# Fitting a minibinder to a Chloroflexota UPF0235 protein

An arginine near the target's C-terminus stands out in this binding site. Its long, positively charged side chain lies beside a surface made largely of glycine, alanine, valine and leucine. The target is UPF0235 protein E6H88_04200, from unclassified Chloroflexota, and the binder is a helical miniprotein of 86 residues.

Target sequence: MTAGTDKGRVSLPIRVIPRARTDAVVGAREGRLVVRVSAPPVGGAANRAAIALVAGALGLRERDVRLERGAGSRDKVLSVPASARGVLERAMK

Starting binder sequence: SREAEEIERLLERIEREMEEKGMNSSWFLMLKNVAVEEAKKQSRRFRRKVRRLGKEMLKAAKEGDADEAKRIHNKLMALVQAAANQ

Predicted starting complex, target first:
């Protein structure tokens, strides 16, 4: 489902590495933003941690970052406001 | 440019200071990298704004004021986002 992201939002593919020592935006690999989170990959904890980390990094509220696909996968697609497009294009280089 | 290199060094100092104070800096790497890239492309006015806000953030980090450092981070990110979307 990509329809909702055209209305002022952009898709952000991410890779989540759980059980890390610290949370961090690591960089980009293969078209995905790689994030490390200390949370375990159970009960949605890693998902919530990844959303919080991305929101914090972009200066967004957590409610502005949505999990669109991949709730049970390390490879997920988030959506964020389109205002972040340019920054994300720079970060994905 | 020399100004972009000064911005990079300033942002690196902020990162080190936050780490030394035990402050959360997990979100800062993205800002640091993108701000430096934009500083290379943008006007001197943009670079001055980034440098001014960076100096304020460094002061907040030295004082251990995590809320102020985060507030300034958000201002810097907004500035960089606006520039990157041009």
């Amino acid at each position: 489902m990509t329809a909702g992201t055209d209305k002022g939002r952009v898709s952000l593919p991410i890779r989540v590495i759980p059980r890390a020592r610290t949370d961090a935006v690591v960089g980009a690999r293969e078209g995905r933003l790689v994030v490390r989170v200390s949370a375990p990959p159970v009960g949605g904890a890693a998902n919530r941690a990844a959303i919080a980390l991305v929101a914090g990094a972009l200066g967004l509220r957590e409610r502005d970052v949505r999990l669109e696909r991949g709730a049970g996968s390390r490879d997920k697609v988030l959506s964020v406001p389109a205002s972040a497009r340019g920054v994300l294009e720079r970060a994905m280089k | 440019s020399r100004e972009a290199e000064e911005i990079e060094r300033l942002l690196e100092r902020i990162e080190r200071e936050m780490e030394e104070k035990g402050m959360n800096s997990s979100w800062f790497l993205m800002l640091k990298n993108v701000a430096v890239e934009e500083a290379k492309k943008q006007s001197r006015r943009f670079r001055r704004k980034v440098r001014r806000l960076g100096k304020e953030m460094l002061k907040a980090a030295k004082e251990g004021d995590a809320d102020e450092a985060k507030r300034i981070h958000n201002k810097l990110m907004a500035l960089v986002q606006a520039a990157a979307n041009q």

All structures and binding effects described here are computed with a model, not measured.

In the starting complex, the binder presents helices 2 and 4 and a loop. Its Met30, Val34 and Met77 cover a hydrophobic patch that includes target Leu58 and Val87, while its Glu38 pairs with that arginine, Arg90. Polar residues along helix 4 hydrogen-bond to the target's backbone. Each trial modifies the current lead, meaning the best design so far, and is compared with it.

## Helix 4 and the rim of the site

Trial 1 makes the substitution A84D, near the end of binder helix 4, and the variant is predicted to bind far worse. The alanine's methyl group rests against target Gly86 and Val87, but with aspartate the model finds no reliable binding arrangement. Glycine lets a partner helix come very close, which probably leaves too little room for a carboxylate and the water it needs. The alanine stays.

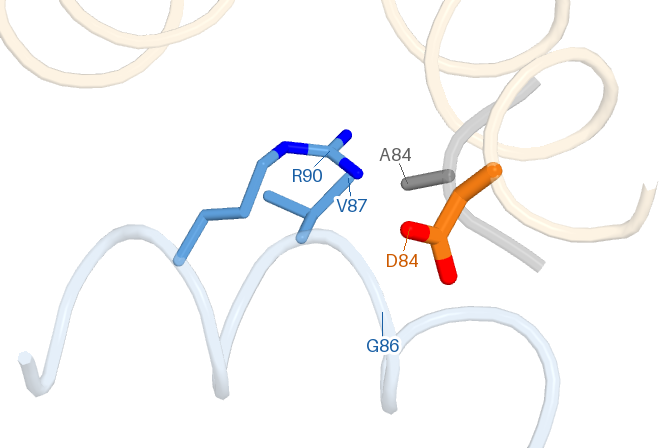
A84D beside target Gly86, Val87 and Arg90, with the old side chain in gray, the new one in orange and target residues in blue. In every panel, a dashed line is a polar contact in that particular model; the discussion ignores those that don't recur across predictions.

Trial 2 changes the next residue with N85H, which comes out far behind in the prediction. Binder Asn85 hydrogen-bonds to the backbone of target Ser83 and Gly86, whereas histidine only grazes target Ala82 and Ser83. Both side chains can form hydrogen bonds, but a backbone partner has little freedom to adjust, and the ring apparently cannot reproduce the geometry of the compact amide. Asparagine is retained.

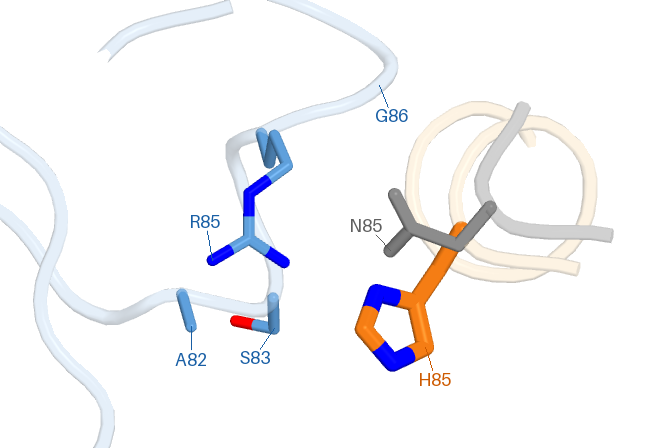
N85H with target Ala82, Ser83, Arg85 and Gly86.

In trial 3, N74H in the middle of helix 4 is computed to be unfavorable. The asparagine makes only glancing contact with target Gly56 and Gly59. Histidine settles against Gly59, but binder Lys70, a turn away, loses its hydrogen bond to the Gly56 backbone. The added packing seems a poor exchange for that bond, and the current lead is unchanged.

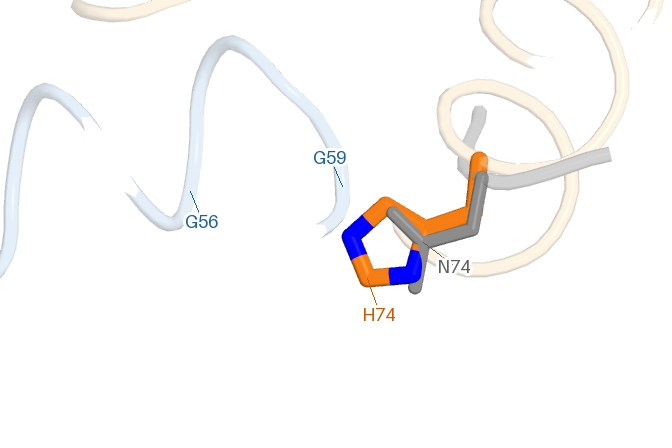
N74H near target Gly56 and Gly59.

Trial 4 places S26L in the loop before helix 2, and the design is predicted to bind worse. Serine lies against target Asp23. Leucine keeps that contact and reaches target Ala24, while binder Glu37 gains contact with target Arg90. These additions do not explain the decline, although a greasy side chain may be an unsuitable neighbor for a charged aspartate. Serine remains.

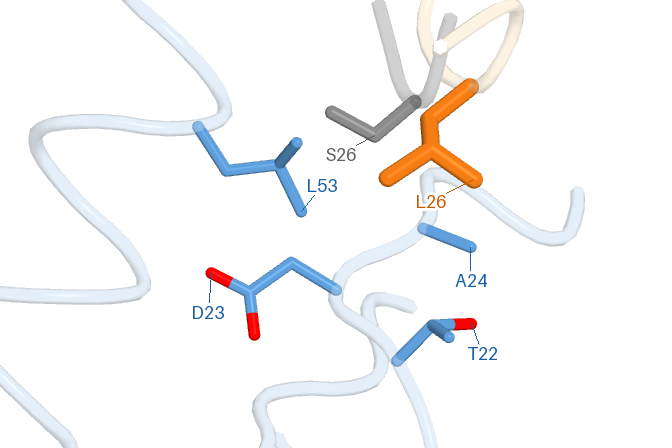
S26L with target Thr22, Asp23, Ala24 and Leu53.

## The hydrophobic patch and the surroundings of target Arg90

Trial 5 combines N33E in helix 2 with M77A in helix 4, a pair predicted to be strongly deleterious. Binder Asn33 has no consistent partner on the target, while Met77 nestles against target Leu58 and Val87. The variant cannot be placed on the target with confidence. Cutting methionine back to a methyl group plausibly leaves a hollow in the interface, but the new negative charge may also contribute. Neither substitution is kept.

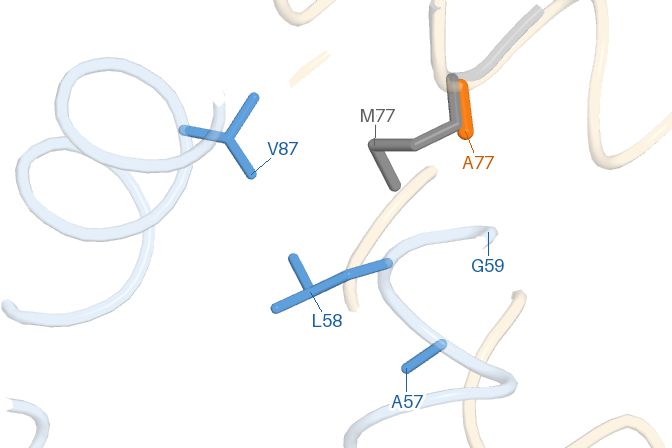
M77A, with the variant laid onto the earlier design's pose, near target Ala57, Leu58, Gly59 and Val87.

Trial 6 pairs E37Q with K41R, both in helix 2, and the variant is predicted to bind better. Binder Glu37 has no lasting contact in the current lead, whereas glutamine lies along target Arg90 and hydrogen-bonds to its backbone. Binder Lys41 sits near the like charges of target Arg90 and Lys93. Its arginine replacement is still close to Arg90, but now packs against it and is no longer close to Lys93.

Glutamine's amide can donate a hydrogen bond, which a carboxylate cannot, and the flat ends of two arginines can associate despite their charge. Either effect could help, and this trial does not separate them. Both substitutions enter the current lead.

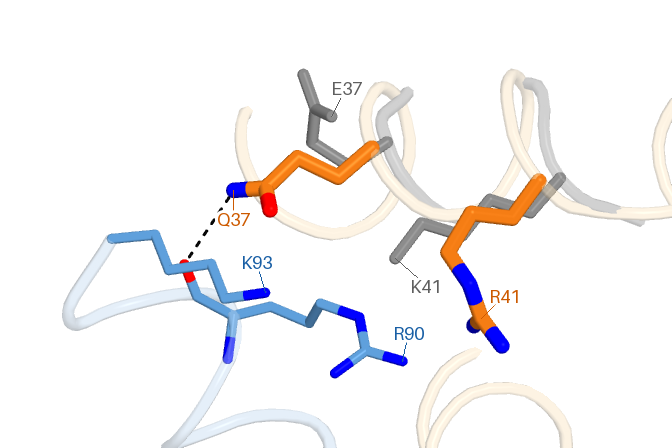
E37Q and K41R with target Arg90 and Lys93.

Trial 7 introduces M30Y in helix 2, making the design much less likely to bind, by the model. The methionine fits among target Val25, Leu33, Ala57 and Leu58, and with tyrosine no convincing complex emerges. This nonpolar recess probably cannot accommodate a broad, rigid ring tipped with a hydroxyl. The substitution is dropped.

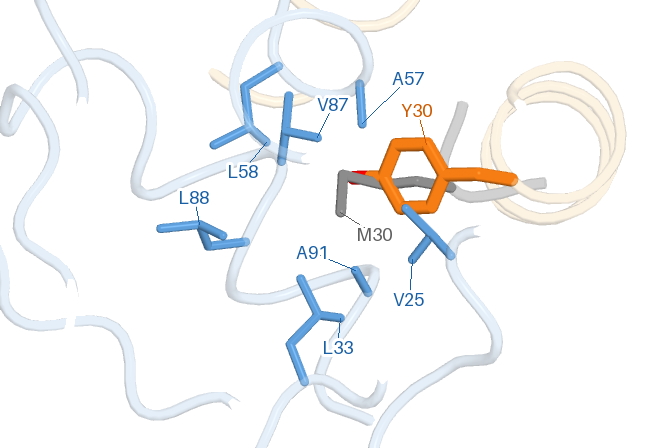
M30Y among target residues including Val25, Leu33, Ala57 and Leu58.

In trial 8, V80M in helix 4 is predicted to be neutral. Valine and methionine both merely brush target Val87, so the longer side chain appears to find no additional surface to cover. The current lead keeps its valine.

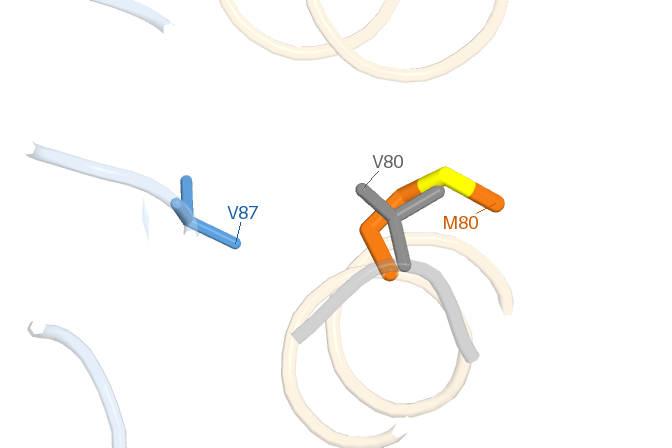
V80M beside target Val87.

Trial 9 makes L29S, early in helix 2, and comes out ahead in the prediction. Leucine leans on target Val26, while serine instead hydrogen-bonds to the backbone of target Val25, a strand residue. Binder Trp27 also gains packing against target Gly56 as binder Lys70 loses it. A short polar side chain seems to suit this accessible stretch of backbone, though the shift in neighboring contacts may matter too. Ser29 is carried forward with Gln37 and Arg41.

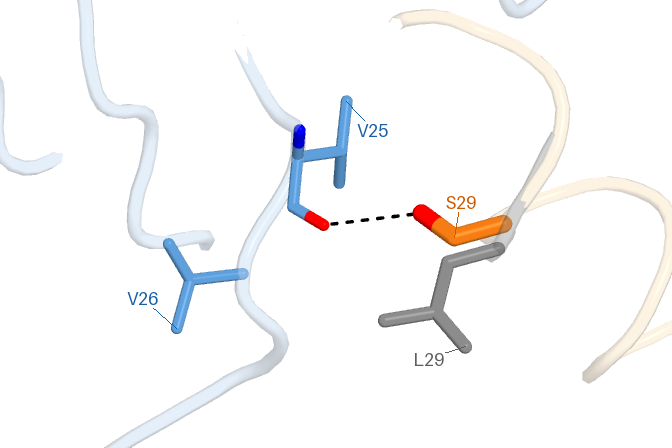
L29S with target Val25 and Val26.

Trial 10 tests A84Y in helix 4, which is computed to be highly unfavorable. Tyrosine keeps alanine's contacts with target Gly86 and Val87 and adds both packing and a hydrogen bond to target Arg90. However, binder Asn85 loses its bond to the Gly86 backbone, and binder Met30 loses contact with target Val25. The ring may prop the binder away from its preferred position. Taken with A84D, this suggests that the position needs a small side chain, and alanine is kept.

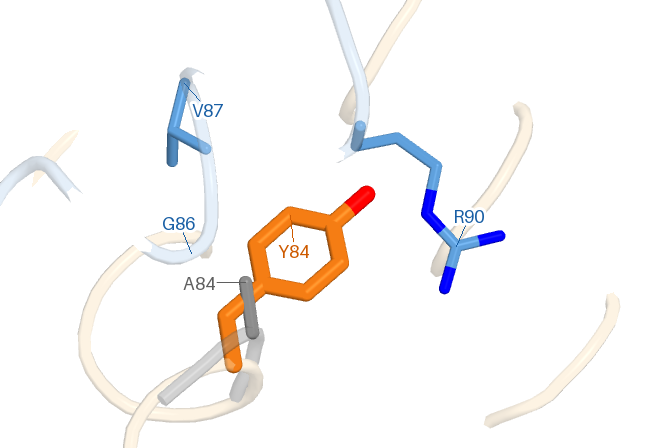
A84Y with target Gly86, Val87 and Arg90.

## Helix 4 along target Gly56 to Gly59

Trial 11 changes adjacent helix 4 residues with H73N and N74I, and predicted binding is far worse. Binder His73 hydrogen-bonds to the backbone of target Ala57, but the shorter asparagine only skims target Gly56. Ile74 gives up the light contacts that Asn74 makes with the target. Binder Lys70 also loses its bond to Gly56, although binder Met30 gains contact with target Ala91.

The lost backbone bonds are a likely cause, but the effect cannot be assigned to either substitution. Notice that the Lys70 bond also disappears with N74H, which hints that Asn74 helps position its neighbor. Both original residues stay.

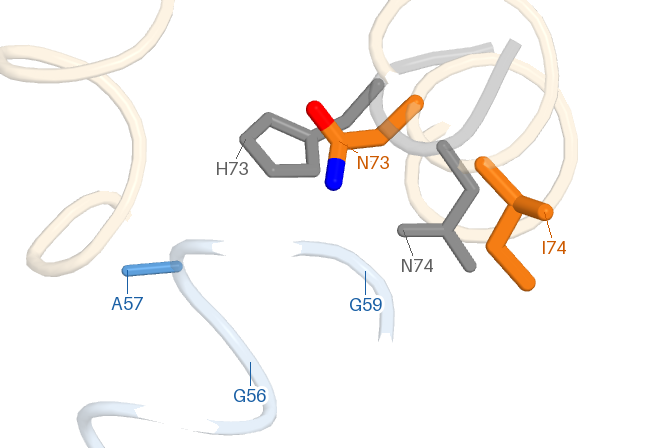
H73N and N74I near target Gly56, Ala57 and Gly59.

In trial 12, I72V in helix 4 comes out level in the prediction. Neither side chain maintains contact with the target, and the binder appears to tolerate the loss of one carbon here. The substitution is not adopted.

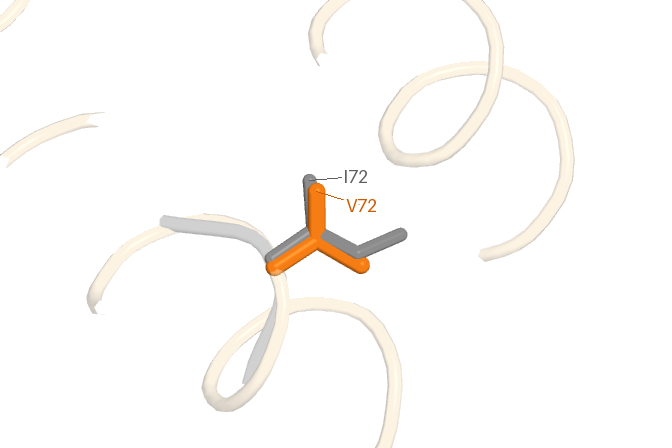
I72V, with no target residue close enough to be drawn.

Trial 13 joins K70L and M77W in helix 4, and the model rates the variant far less likely to bind. In the current lead, Lys70 bonds to the backbone of target Gly56, and Met77 covers target Leu58 and Val87. The variant has no dependable placement from which to read new contacts. Leucine's side chain cannot donate a hydrogen bond, and tryptophan may be too bulky for the space, so either or both could be responsible. The pair is discarded.

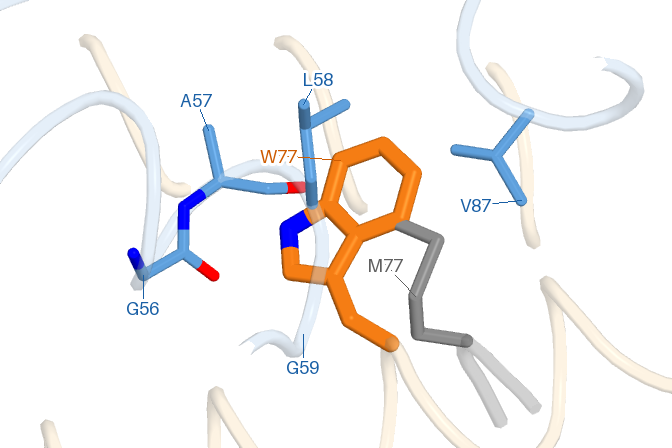
M77W with target Gly56, Ala57, Leu58, Gly59 and Val87.

Trial 14 makes M77I alone, and it is predicted to be deleterious. Isoleucine touches the same target residues as methionine, Leu58 and Val87, but contacts shift elsewhere. Binder Met30 trades target Leu33 for Ala91, and binder Ala84 leaves target Val87 while its backbone gains a hydrogen bond to target Arg90. Isoleucine branches next to the backbone and may seat the helix differently from slender, flexible methionine. A need for that shape would also fit the paired trials containing alanine and tryptophan here. Met77 remains.

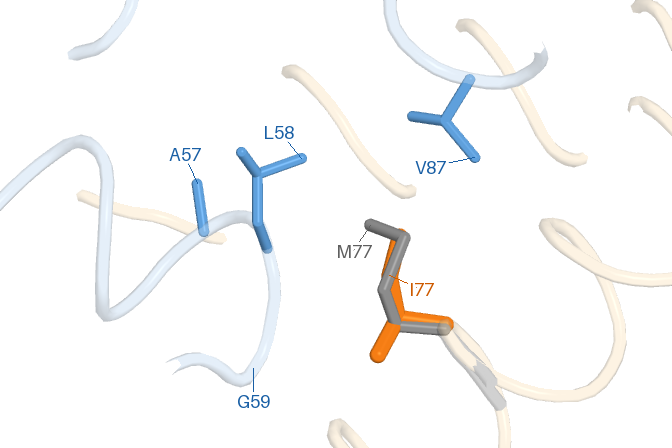
M77I beside target Ala57, Leu58, Gly59 and Val87.

## Helix 2 and its neighboring helices

Trial 15 introduces M30L in helix 2, a substitution computed to be favorable. Leucine keeps methionine's contacts with target Ala57 and Leu58 but no longer reaches target Val25 or Leu33. Binder Lys70 regains its packing against target Gly56. The contacts alone do not clearly explain the gain. Leucine favors helices and has less flexibility to lose on binding, and unlike tyrosine it is compact and wholly nonpolar, any of which may help. Leu30 joins the current lead.

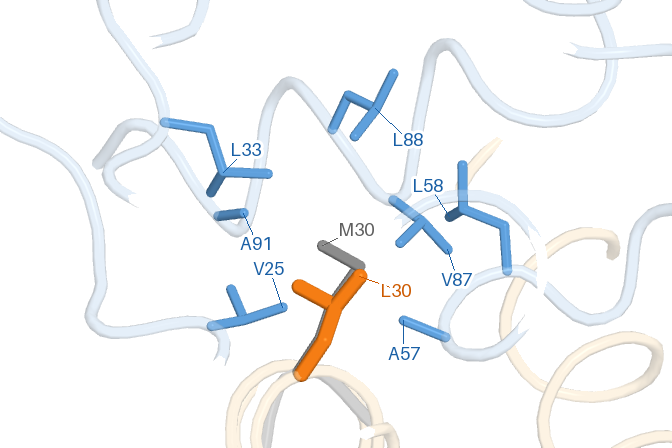
M30L among target residues including Val25, Leu33, Ala57 and Leu58.

In trial 16, R45K in helix 3 leaves predicted binding essentially unchanged. Neither residue engages the target in a sustained way, and the exchange preserves the positive charge, which fits a neutral result. Arginine is retained.

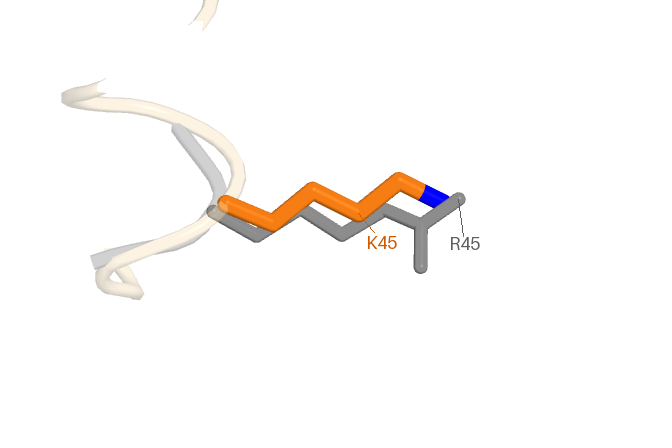
R45K, with no target residue near enough to appear.

Trial 17 puts E38Y and R41Y into helix 2, and the variant falls far behind in the prediction. Binder Glu38 forms a salt bridge with target Arg90, which Tyr38 replaces with packing alone. Tyr41 loses the contact that Arg41 makes with the same arginine. Binder Gln37 also loses its bond to the Arg90 backbone, and binder Val34 parts from target Ala91. Removing a like charge apparently cannot make up for disrupting this network, although the share of each substitution is unknown. Neither is carried forward.

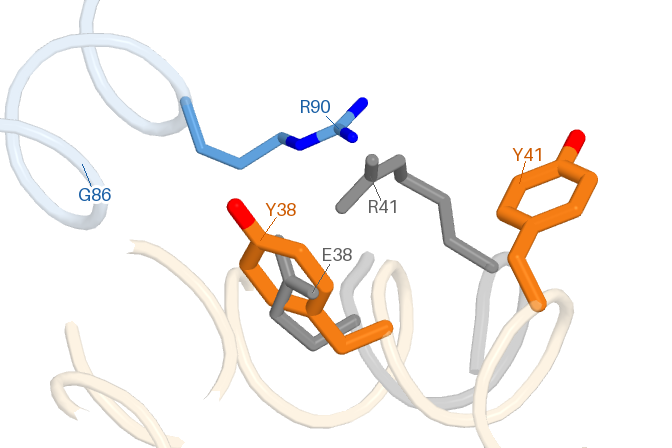
E38Y and R41Y with target Gly86 and Arg90.

Trial 18 makes Q81M in helix 4, with a neutral predicted effect. Glutamine hydrogen-bonds to the backbone of target Leu58 and rests on target Val87. Methionine gives up the bond but packs against the target's Leu58, Ala84 and Val87. The added nonpolar contact may roughly repay the lost polar one. The current lead keeps Gln81.

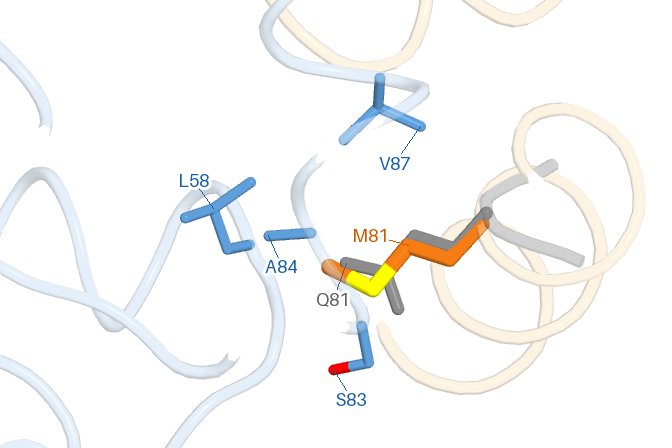
Q81M with the target's Leu58, Ser83, Ala84 and Val87.

## The whole interface

The best design overall carries L29S, M30L, E37Q and K41R, all in helix 2. It is predicted to bind far better than the starting design, and its interface is modelled with confidence.

Final binder sequence: SREAEEIERLLERIEREMEEKGMNSSWFSLLKNVAVQEAKRQSRRFRRKVRRLGKEMLKAAKEGDADEAKRIHNKLMALVQAAANQ

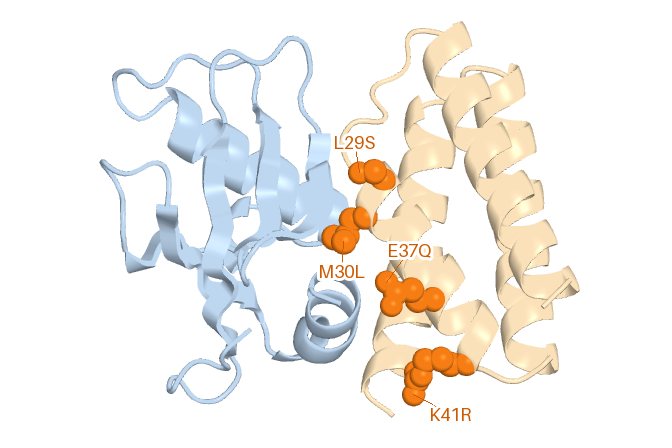
The final complex, with the target in pale blue, the binder in pale orange and the side chains that differ from the start as orange spheres.

## What this target wants from a binder

The predictions favor a nonpolar center of moderate size and well-matched shape. Binder Leu30, Val34 and Met77 cover target Ala57, Leu58, Val87 and Ala91, with binder Trp27 alongside. Leucine is preferred to methionine at position 30, while methionine is preferred to isoleucine at 77. Binder position 84, close against target Gly86, does best as a small, uncharged alanine.

Around that center, the model favors polar side chains that reach the target's backbone. Binder Ser29 bonds to target Val25, binder Lys70 and His73 to target Gly56 and Ala57, and binder Asn85 to target Ser83 and Gly86. Binder position 81 accepts either glutamine's hydrogen bond or methionine's packing. At target Arg90, the favored arrangement combines a salt bridge from binder Glu38, a backbone bond from Gln37 and packing from Arg41. The evidence for that trio, and for Lys70 and His73, comes largely from paired substitutions.

The predictions argue against tyrosine at binder positions 30 and 84, aspartate at 84, histidine at 74 and 85, leucine at 26, and a pair of tyrosines at 38 and 41. Conservative changes at 45, 72 and 80 offer no computed gain. Extra contact is a poor guide on this surface, where the model favors side chains that fit the available space and leave the surrounding backbone hydrogen bonds intact.